Target: the polymerase beta nucleotidyltransferase domain-containing protein from Bacillus, possibly a single domain of it.

Target sequence: MQKHEKELRYIQTRLLNTPFVKVAYIFGSHARKEATSSSDYDIAIETTHISVGEFQWLWFQLMEELDGTGKVDAVHLNTLSNSELKRHILREGKLFAQRI

Starting binder, an 86-residue minibinder: HLSIAEITANYLEMFKVGVIRLLQLLEELEEVEEELEEEGGEDEELKKKAKRIRNFIIRIKEMLIKNLERFLAAVEEEEERERRRQ

A model of the two together, with the target as the first chain:
């Protein structure tokens, strides 16, 4: 299994095991199947009610668990105010994880 | 949509948490480098740990910059929306 596939499956499993995560989408180059070995993992996450600080710590944990070499760009959909980025995610994003 | 005050409060919270993590990592790096020096600079496990911490510090700095860019864009967008409603 290639490194990218292992890292994506790790992130997916990690999010599925995080109680405040509702749904996540992958977007950007990985969603377009244009990713290179240096591409970020662009992940948009909708959560239950948590602070932006709590979301920021999840982002740190994801990067640290990928041994500091993974480039994760996590977006908190609940508090995202940038309308251009939000529309881009809604248009291009693919379901990555969903908790029941 | 969020108000400018809410956008700013969210940004400041993210900035604070990011700085706290960065300071923790700098302290961890210092501890690892001191231990490495005590062992004569040859412990490969400590060398790897220091490199990982340095990489993560770089990632936190990149995240801080990205959060700032997103904050500034969000403020500009909301100011333009408010001007159009005048």
């Amino acid at each position: 299994m290639q490194k990218h596939e292992k890292e994506l499956r790790y992130i997916q499993t990690r999010l599925l095991n995080t109680p405040f995560v509702k749904v996540a989408y992958i977007f950007g180059s990985h969603a377009r199947k244009e990713a290179t070995s240096s591409s970020d993992y662009d992940i948009a996450i909708e959560t239950t009610h948590i602070s932006v600080g709590e979301f920021q710590w999840l982002w740190f944990q994801l990067m640290e668990e990928l041994d500091g070499t993974g480039k994760v760009d996590a977006v908190h959909l609940n508090t995202l105010s940038n309308s251009e980025l939000k529309r881009h995610i809604l248009r291009e994003g693919k379901l990555f994880a969903q908790r029941i | 949509h969020l108000s400018i005050a809410e956008i700013t409060a969210n940004y400041l919270e993210m900035f604070k948490v990011g700085v706290i993590r960065l300071l923790q990592l700098l302290e961890e790096l210092e501890e690892v480098e001191e231990e490495l020096e005590e062992e004569g600079g040859e412990d490969e496990e400590l060398k790897k740990k220091a490199k990982r911490i340095r990489n993560f510090i770089i990632r936190i700095k990149e995240m801080l910059i990205k959060n700032l860019e997103r904050f500034l864009a969000a403020v500009e967008e909301e100011e333009e929306r408010e001007r159009r409603r005048q």

All structures and binding effects here are computed predictions, not experimental findings.

## Variant 1

Problem: The starting binder is the first incumbent, the design to beat. Its E13, in helix 1, hydrogen-bonds to target S51 and the G53 backbone and rests against V52 and G53. Estimate whether E13W improves, impairs or maintains binding.

Solution: It likely impairs binding. Tryptophan touches all three residues but makes neither hydrogen bond, which suggests that bulk cannot replace the polar pairing.

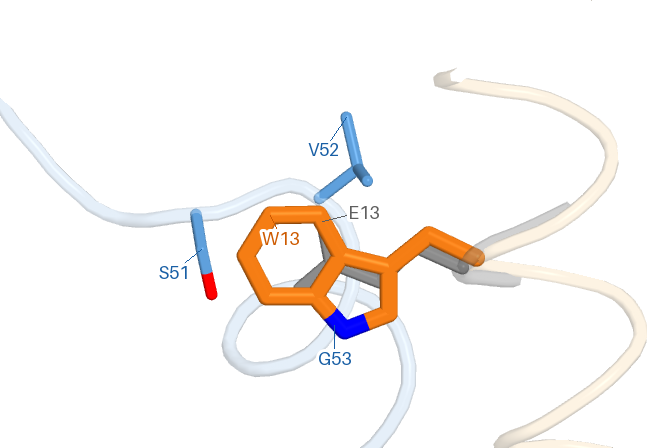
E13W beside target S51, V52 and G53, with the old side chain gray, the new one orange and target residues blue. These views use one predicted model apiece and draw its polar contacts as dashes; the text counts only contacts that most of the models share.

## Variant 2

Problem: Binder Q24 grazes target W57, while R59, in helix 2, lies against target M63 and the like-charged K71. Q24W with R59S: keep or toss?

Solution: Toss; predicted binding worsens. W24 meets target Q56, W57 and F60, and S59 touches only K71. The binder also docks differently, so neither mutation can be blamed alone.

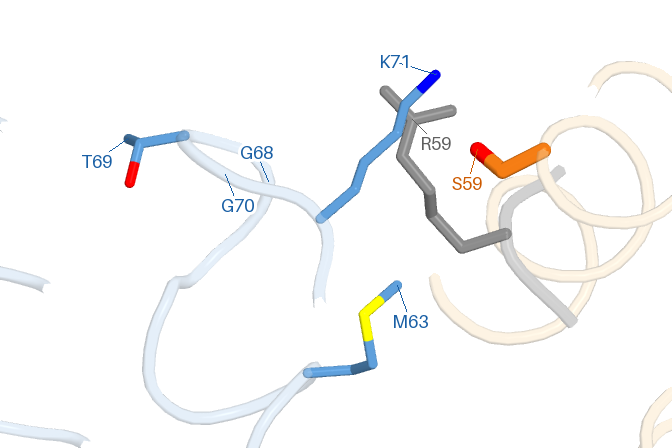
R59S with target M63 and the G68–K71 loop.

## Variant 3

Problem: Binder K66 forms salt bridges with target D40 and D73, and N67 hydrogen-bonds to target Q56. Assess whether K66Q with N67M damages binding.

Solution: It does; predicted binding suffers badly, and no reliable docking emerges. Losing a positive charge beside two aspartates is a plausible cause, though methionine also gives up asparagine's polar group.

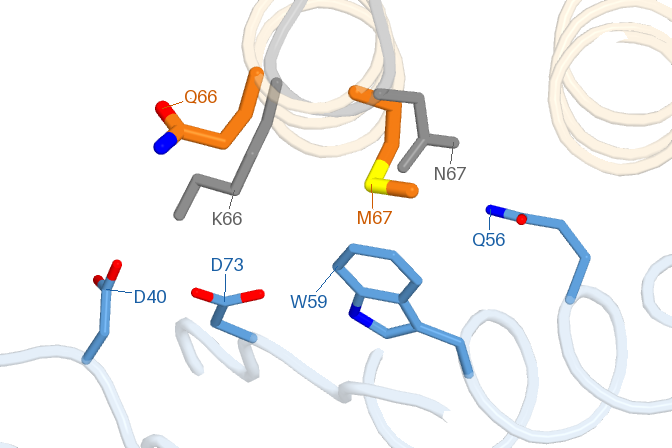
K66Q and N67M laid onto the earlier pose, with target D40, Q56, W59 and D73.

## Variant 4

Problem: Binder R52, in helix 2, lies against target D67 and forms a salt bridge with it. Does R52K do anything to binding?

Solution: Not really; it is predicted to be neutral, and the incumbent stays. Lysine keeps both interactions, so either positive side chain seems to serve.

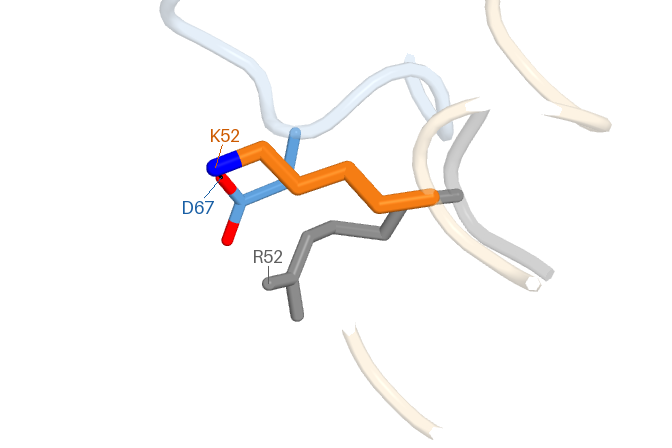
R52K beside target D67.

## Variant 5

Problem: Binder M14 touches target V52, and R70 forms a salt bridge with target D73. What would you expect from M14W with R70K?

Solution: Expect much weaker binding. W14 retains V52 and hydrogen-bonds to target Q56, but K70 finds no steady partner, and binder K66 loses its bridge to D40. The large ring may disturb the fit, though it is not tested alone.

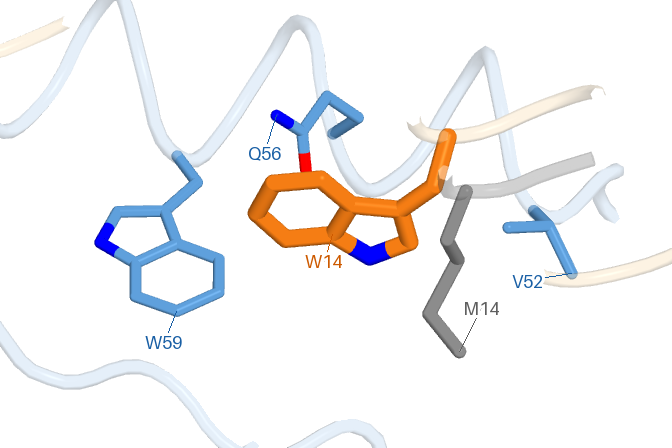
M14W with target V52, Q56 and W59.

## Variant 6

Problem: Binder E13 hydrogen-bonds to target S51 and G53, and R70 pairs with target D73. Estimate how E13T with R70Y affects binding.

Solution: It likely impairs binding. T13 touches only target V52, Y70 trades the salt bridge for contact with L85, and binder N67 loses its bond to Q56. As in variant 1, the missing E13 hydrogen bonds may contribute.

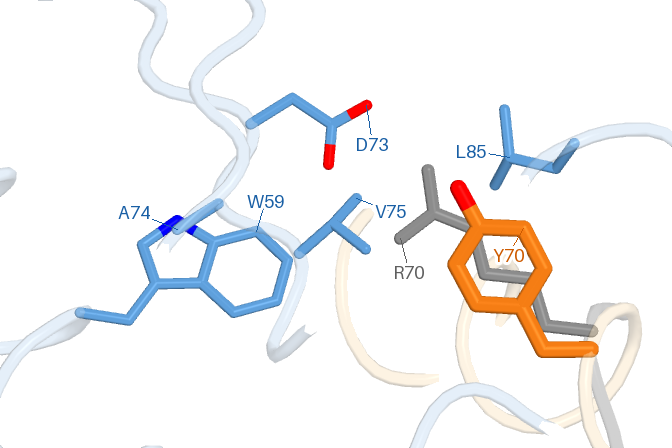
R70Y with target W59, D73, V75 and L85.

## Variant 7

Problem: Binder M63, in helix 2, nestles against target Q56, W59 and F60. M63F: keep or toss?

Solution: Either; predicted binding hardly moves, so the incumbent stands. Phenylalanine keeps Q56 and F60 but not W59. Helix 1 gains contacts while binder K66 loses its bridge to D40, and these changes may cancel.

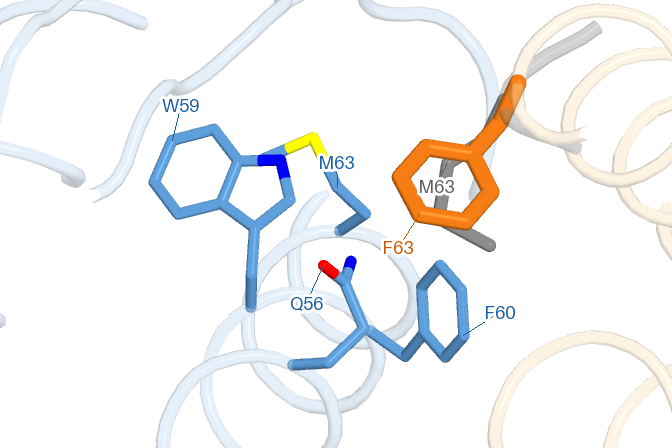
Binder M63F with target Q56, W59, F60 and M63.

## Variant 8

Problem: Binder F56, in helix 2, rests on target E64. Assess whether F56M damages binding.

Solution: It doesn't; predicted binding improves, and this becomes the incumbent. Methionine reaches target M63 and G68 as well as E64, and binder N55 also meets G68, although R52 loses its salt bridge. A flexible chain probably follows this surface better than a rigid ring.

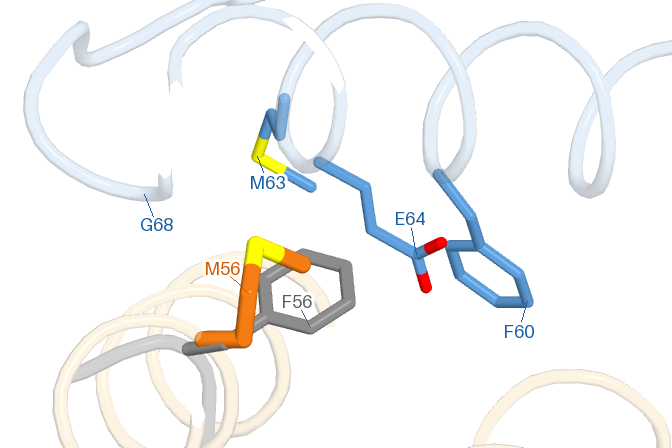
F56M with target F60, M63, E64 and G68.

## Variant 9

Problem: Binder A74, in helix 2, only brushes target S81. Does A74S do anything to binding?

Solution: Very little is predicted, and it is not adopted. Serine hydrogen-bonds to S81, but that may merely replace bonds to water.

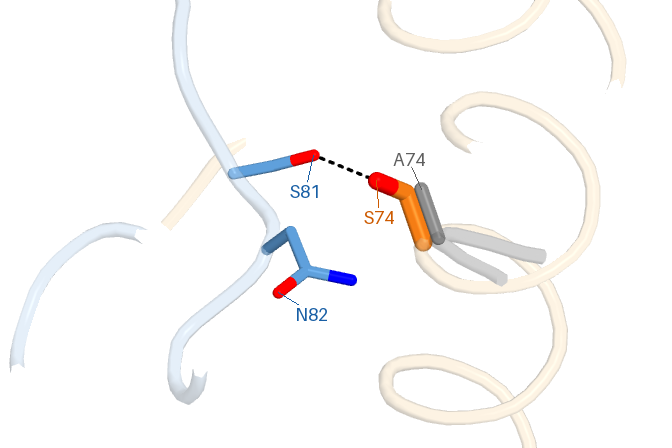
A74S beside target S81 and N82.

## Variant 10

Problem: Binder I65 has no steady target partner, while R70 pairs with target D73 and touches L85. What would you expect from I65P with R70Y?

Solution: Expect weaker binding. Neither new residue holds a target contact, and binder K66 loses its bridge to D73. Proline may distort helix 2, though the tyrosine could also be responsible.

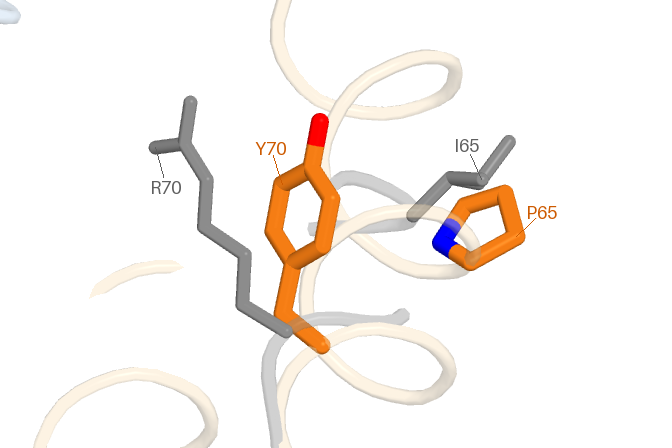
R70Y and I65P, with the old binder laid onto the new pose and no target residue near enough to draw.

## Variant 11

Problem: Binder R52 now touches target D67 without a salt bridge, and I60 leans on target F60. Estimate how R52K with I60V affects binding.

Solution: It likely maintains binding, leaving the incumbent in place. K52 restores the bridge and the smaller V60 still reaches F60, so conserving each side chain's character appears sufficient.

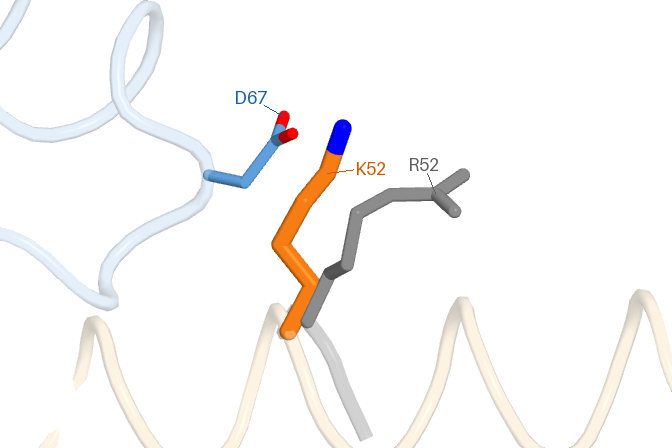
R52K next to target D67.

## Variant 12

Problem: Binder E62, in helix 2, grazes target K71, and A74 grazes target S81. E62I with A74S: keep or toss?

Solution: Keep; predicted binding improves, and both mutations enter the incumbent. I62 lightly touches target D40 and D73, S74 brushes S81 and N82, and binder R52 regains its salt bridge. Since A74S alone is neutral, E62I or the combination probably matters, perhaps by removing negative charge near the aspartates.

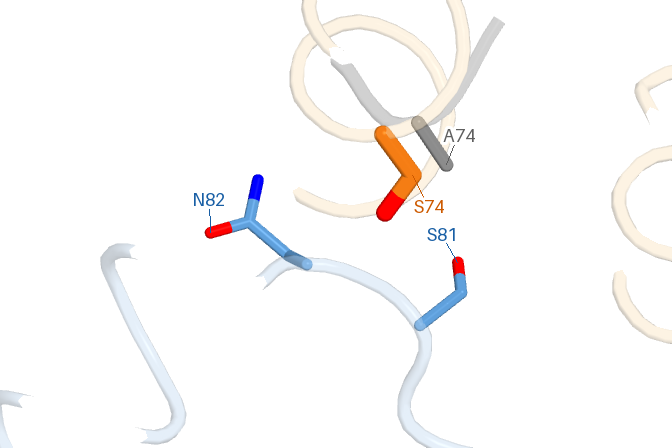
A74S with target S81 and N82.

## Variant 13

Problem: Binder V17, in helix 1, sits among target G53, Q56, W57 and F60, and R70 now touches target V75. Assess whether V17T with R70M damages binding.

Solution: It does; predicted binding suffers. T17 retains only W57 and F60, and M70 just skims target L80 and L85. A hydroxyl may suit this aromatic patch poorly, but the mutations' effects cannot be separated.

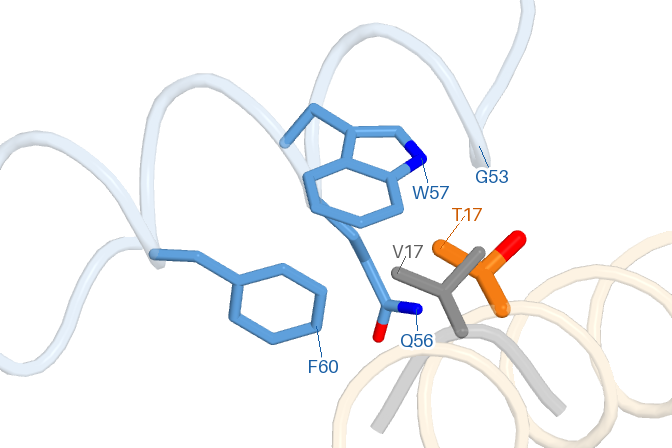
V17T with target G53, Q56, W57 and F60.

## Variant 14

Problem: Binder R59 now forms salt bridges with target D40 and D73, touches G68 and hydrogen-bonds to the G70 backbone. Binder R81 grazes target S83. Does R59A with R81F do anything to binding?

Solution: Yes, it is predicted to weaken it. A59 makes only glancing contacts, and F81 has no steady partner. The lost salt bridges are the likeliest explanation, although binder N55 and E77 also lose backbone hydrogen bonds to the target.

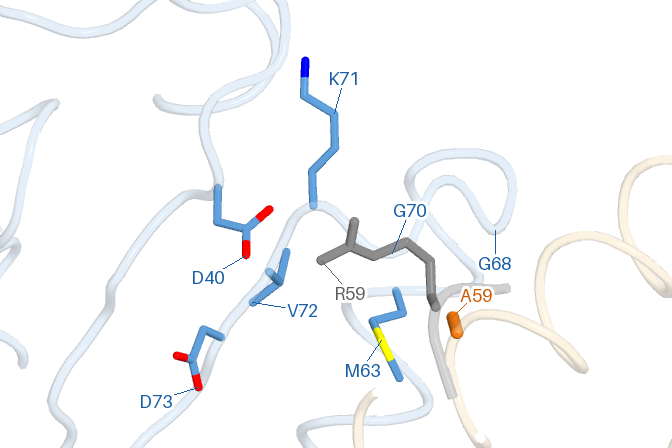
R59A with target D40, G68, G70 and D73.

## Variant 15

Problem: Binder L2, in the loop before helix 1, touches target S81, and M14 touches target V52. What would you expect from L2F with M14L?

Solution: Expect stronger binding; this is the new incumbent. F2 extends to target T79, L14 adds Q56, and binder M56 reaches F60, though N67 loses its hydrogen bond. Snugger packing probably helps, with the credit undivided between the mutations.

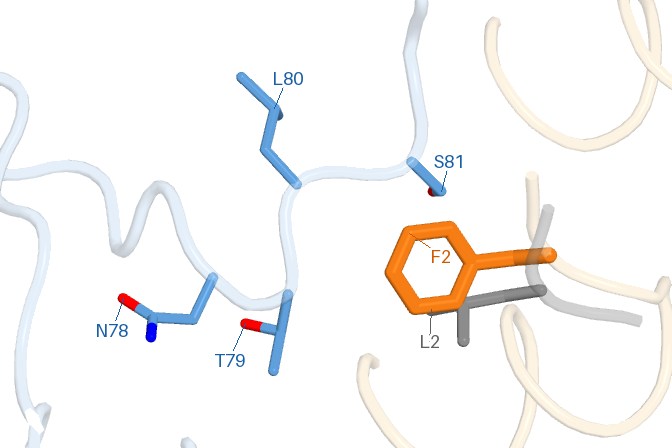
L2F with the target loop from N78 to S81.

## Variant 16

Problem: Binder R59 pairs with target D40 and D73 and touches K71, while S74 hydrogen-bonds to target S81 and the N82 backbone. Estimate how R59H with S74N affects binding.

Solution: It likely impairs binding severely. H59 contacts target M63 and the G68–G70 loop but makes no salt bridge, and N74 has no steady contact. Losing polar anchors at two separate sites may explain the large drop.

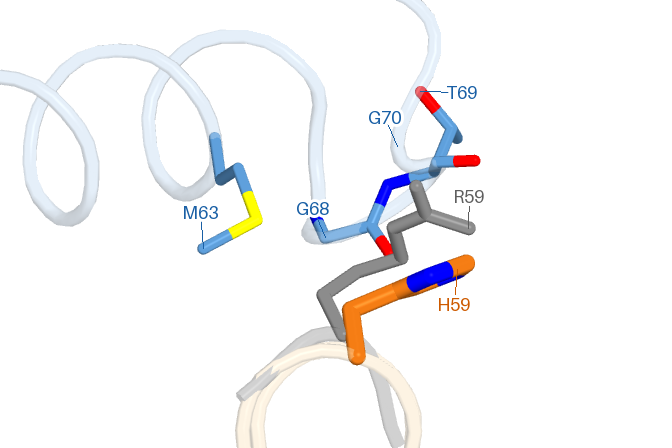
R59H with target M63, G68, T69 and G70, the old binder laid onto the new pose.

## Variant 17

Problem: Binder L14 lies against target V52 and Q56, and I60 against target F60. L14W with I60H: keep or toss?

Solution: Toss; predicted binding falls sharply. Both new residues keep those partners, and W14 even hydrogen-bonds to Q56, so their own contacts don't explain it. Tryptophan here also accompanies the large drop in variant 5, hinting at crowding, though a polar histidine against F60 may hurt too.

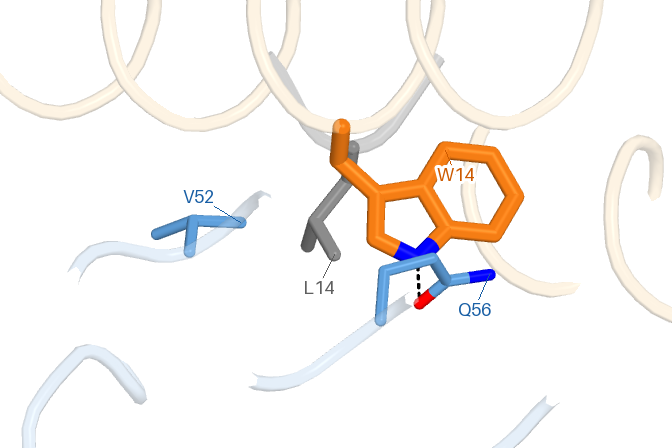
L14W beside target V52 and Q56.

## Variant 18

Problem: Binder R70 now rests on target L85, and A73 brushes target N82. Assess whether R70E with A73V damages binding.

Solution: It doesn't; predicted binding is stable, and the incumbent remains. E70 hydrogen-bonds to N82, which V73 still only brushes. That bond may offset the salt bridges lost from binder R59 to D40 and from K66 to D42. Positive charge at position 70 seems dispensable in this design.

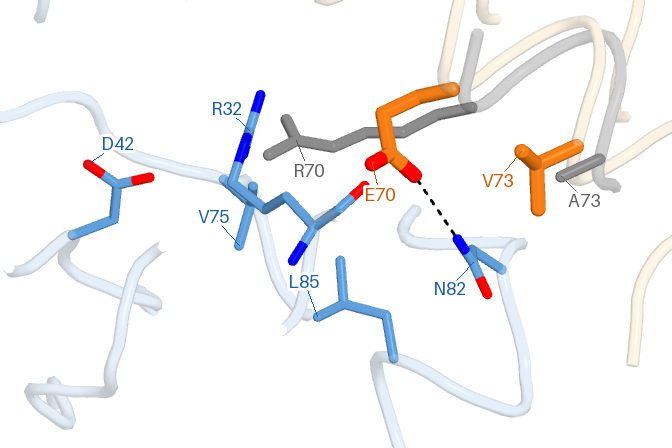
R70E and A73V with target R32, D42, V75, N82 and L85.

## Variant 19

Problem: Binder R59 pairs with target D40 and D73, and binder M63 lies against target Q56 and F60. Does R59M with M63T do anything to binding?

Solution: Yes, it is predicted to weaken it greatly, leaving no trustworthy docking. Methionine cannot form salt bridges, and threonine offers less hydrophobic reach, so either loss could be responsible.

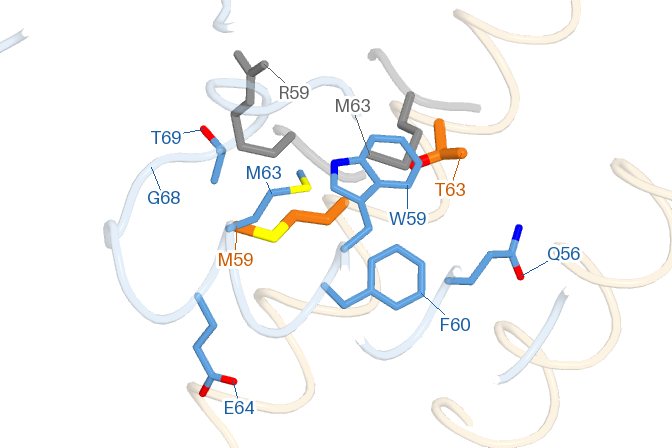
Binder R59M and M63T with target Q56, W59, F60, M63, E64, G68 and T69.

## What the target favors

The best design is variant 15, which carries L2F, M14L, F56M, E62I and A74S. It has a confidently modelled interface and is predicted to bind far better than the start.

Final sequence: HFSIAEITANYLELFKVGVIRLLQLLEELEEVEEELEEEGGEDEELKKKAKRIRNMIIRIKIMLIKNLERFLASVEEEEERERRRQ

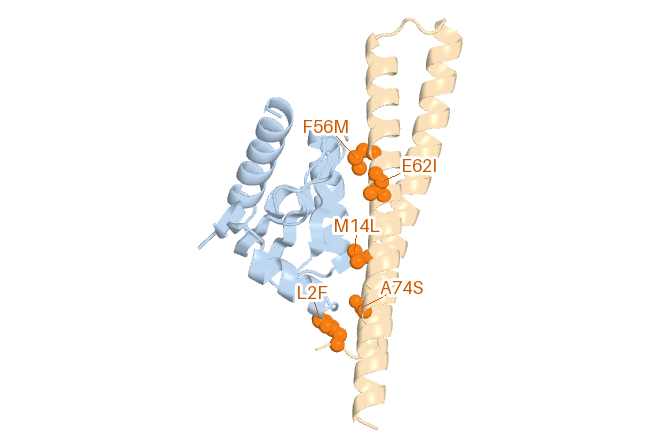
The final complex, with the target pale blue, the binder pale orange and side chains changed from the start as orange spheres.

The predictions favor moderately sized hydrophobic side chains along the target helix from V52 to E64. Binder L14, V17, M56, I60 and M63 cover this face, with R21 lying across W57 and F60 and pairing with E64. Flexible methionine outperforms phenylalanine at binder position 56, whereas position 63 accepts either and position 60 tolerates valine.

Around that core, the predictions favor positive charge at binder positions 59 and 66, facing the target's acidic D40, D42 and D73, and possibly an uncharged residue at 62. Arginine or lysine serves at 52, opposite target D67. Binder E13 supplies hydrogen bonds to target S51 and G53, while F2, I7, S74 and E77 engage the T79–E84 stretch through packing and hydrogen bonds.

The clearest thing to avoid is trading the hydrogen bonds of binder E13 for bulk. Variants also fare poorly in the predictions when they replace binder R59 or K66, put tryptophan at 14, introduce polar residues at 17, 60 or 63, or place proline in helix 2. Those warnings are less certain, because each comes from paired mutations.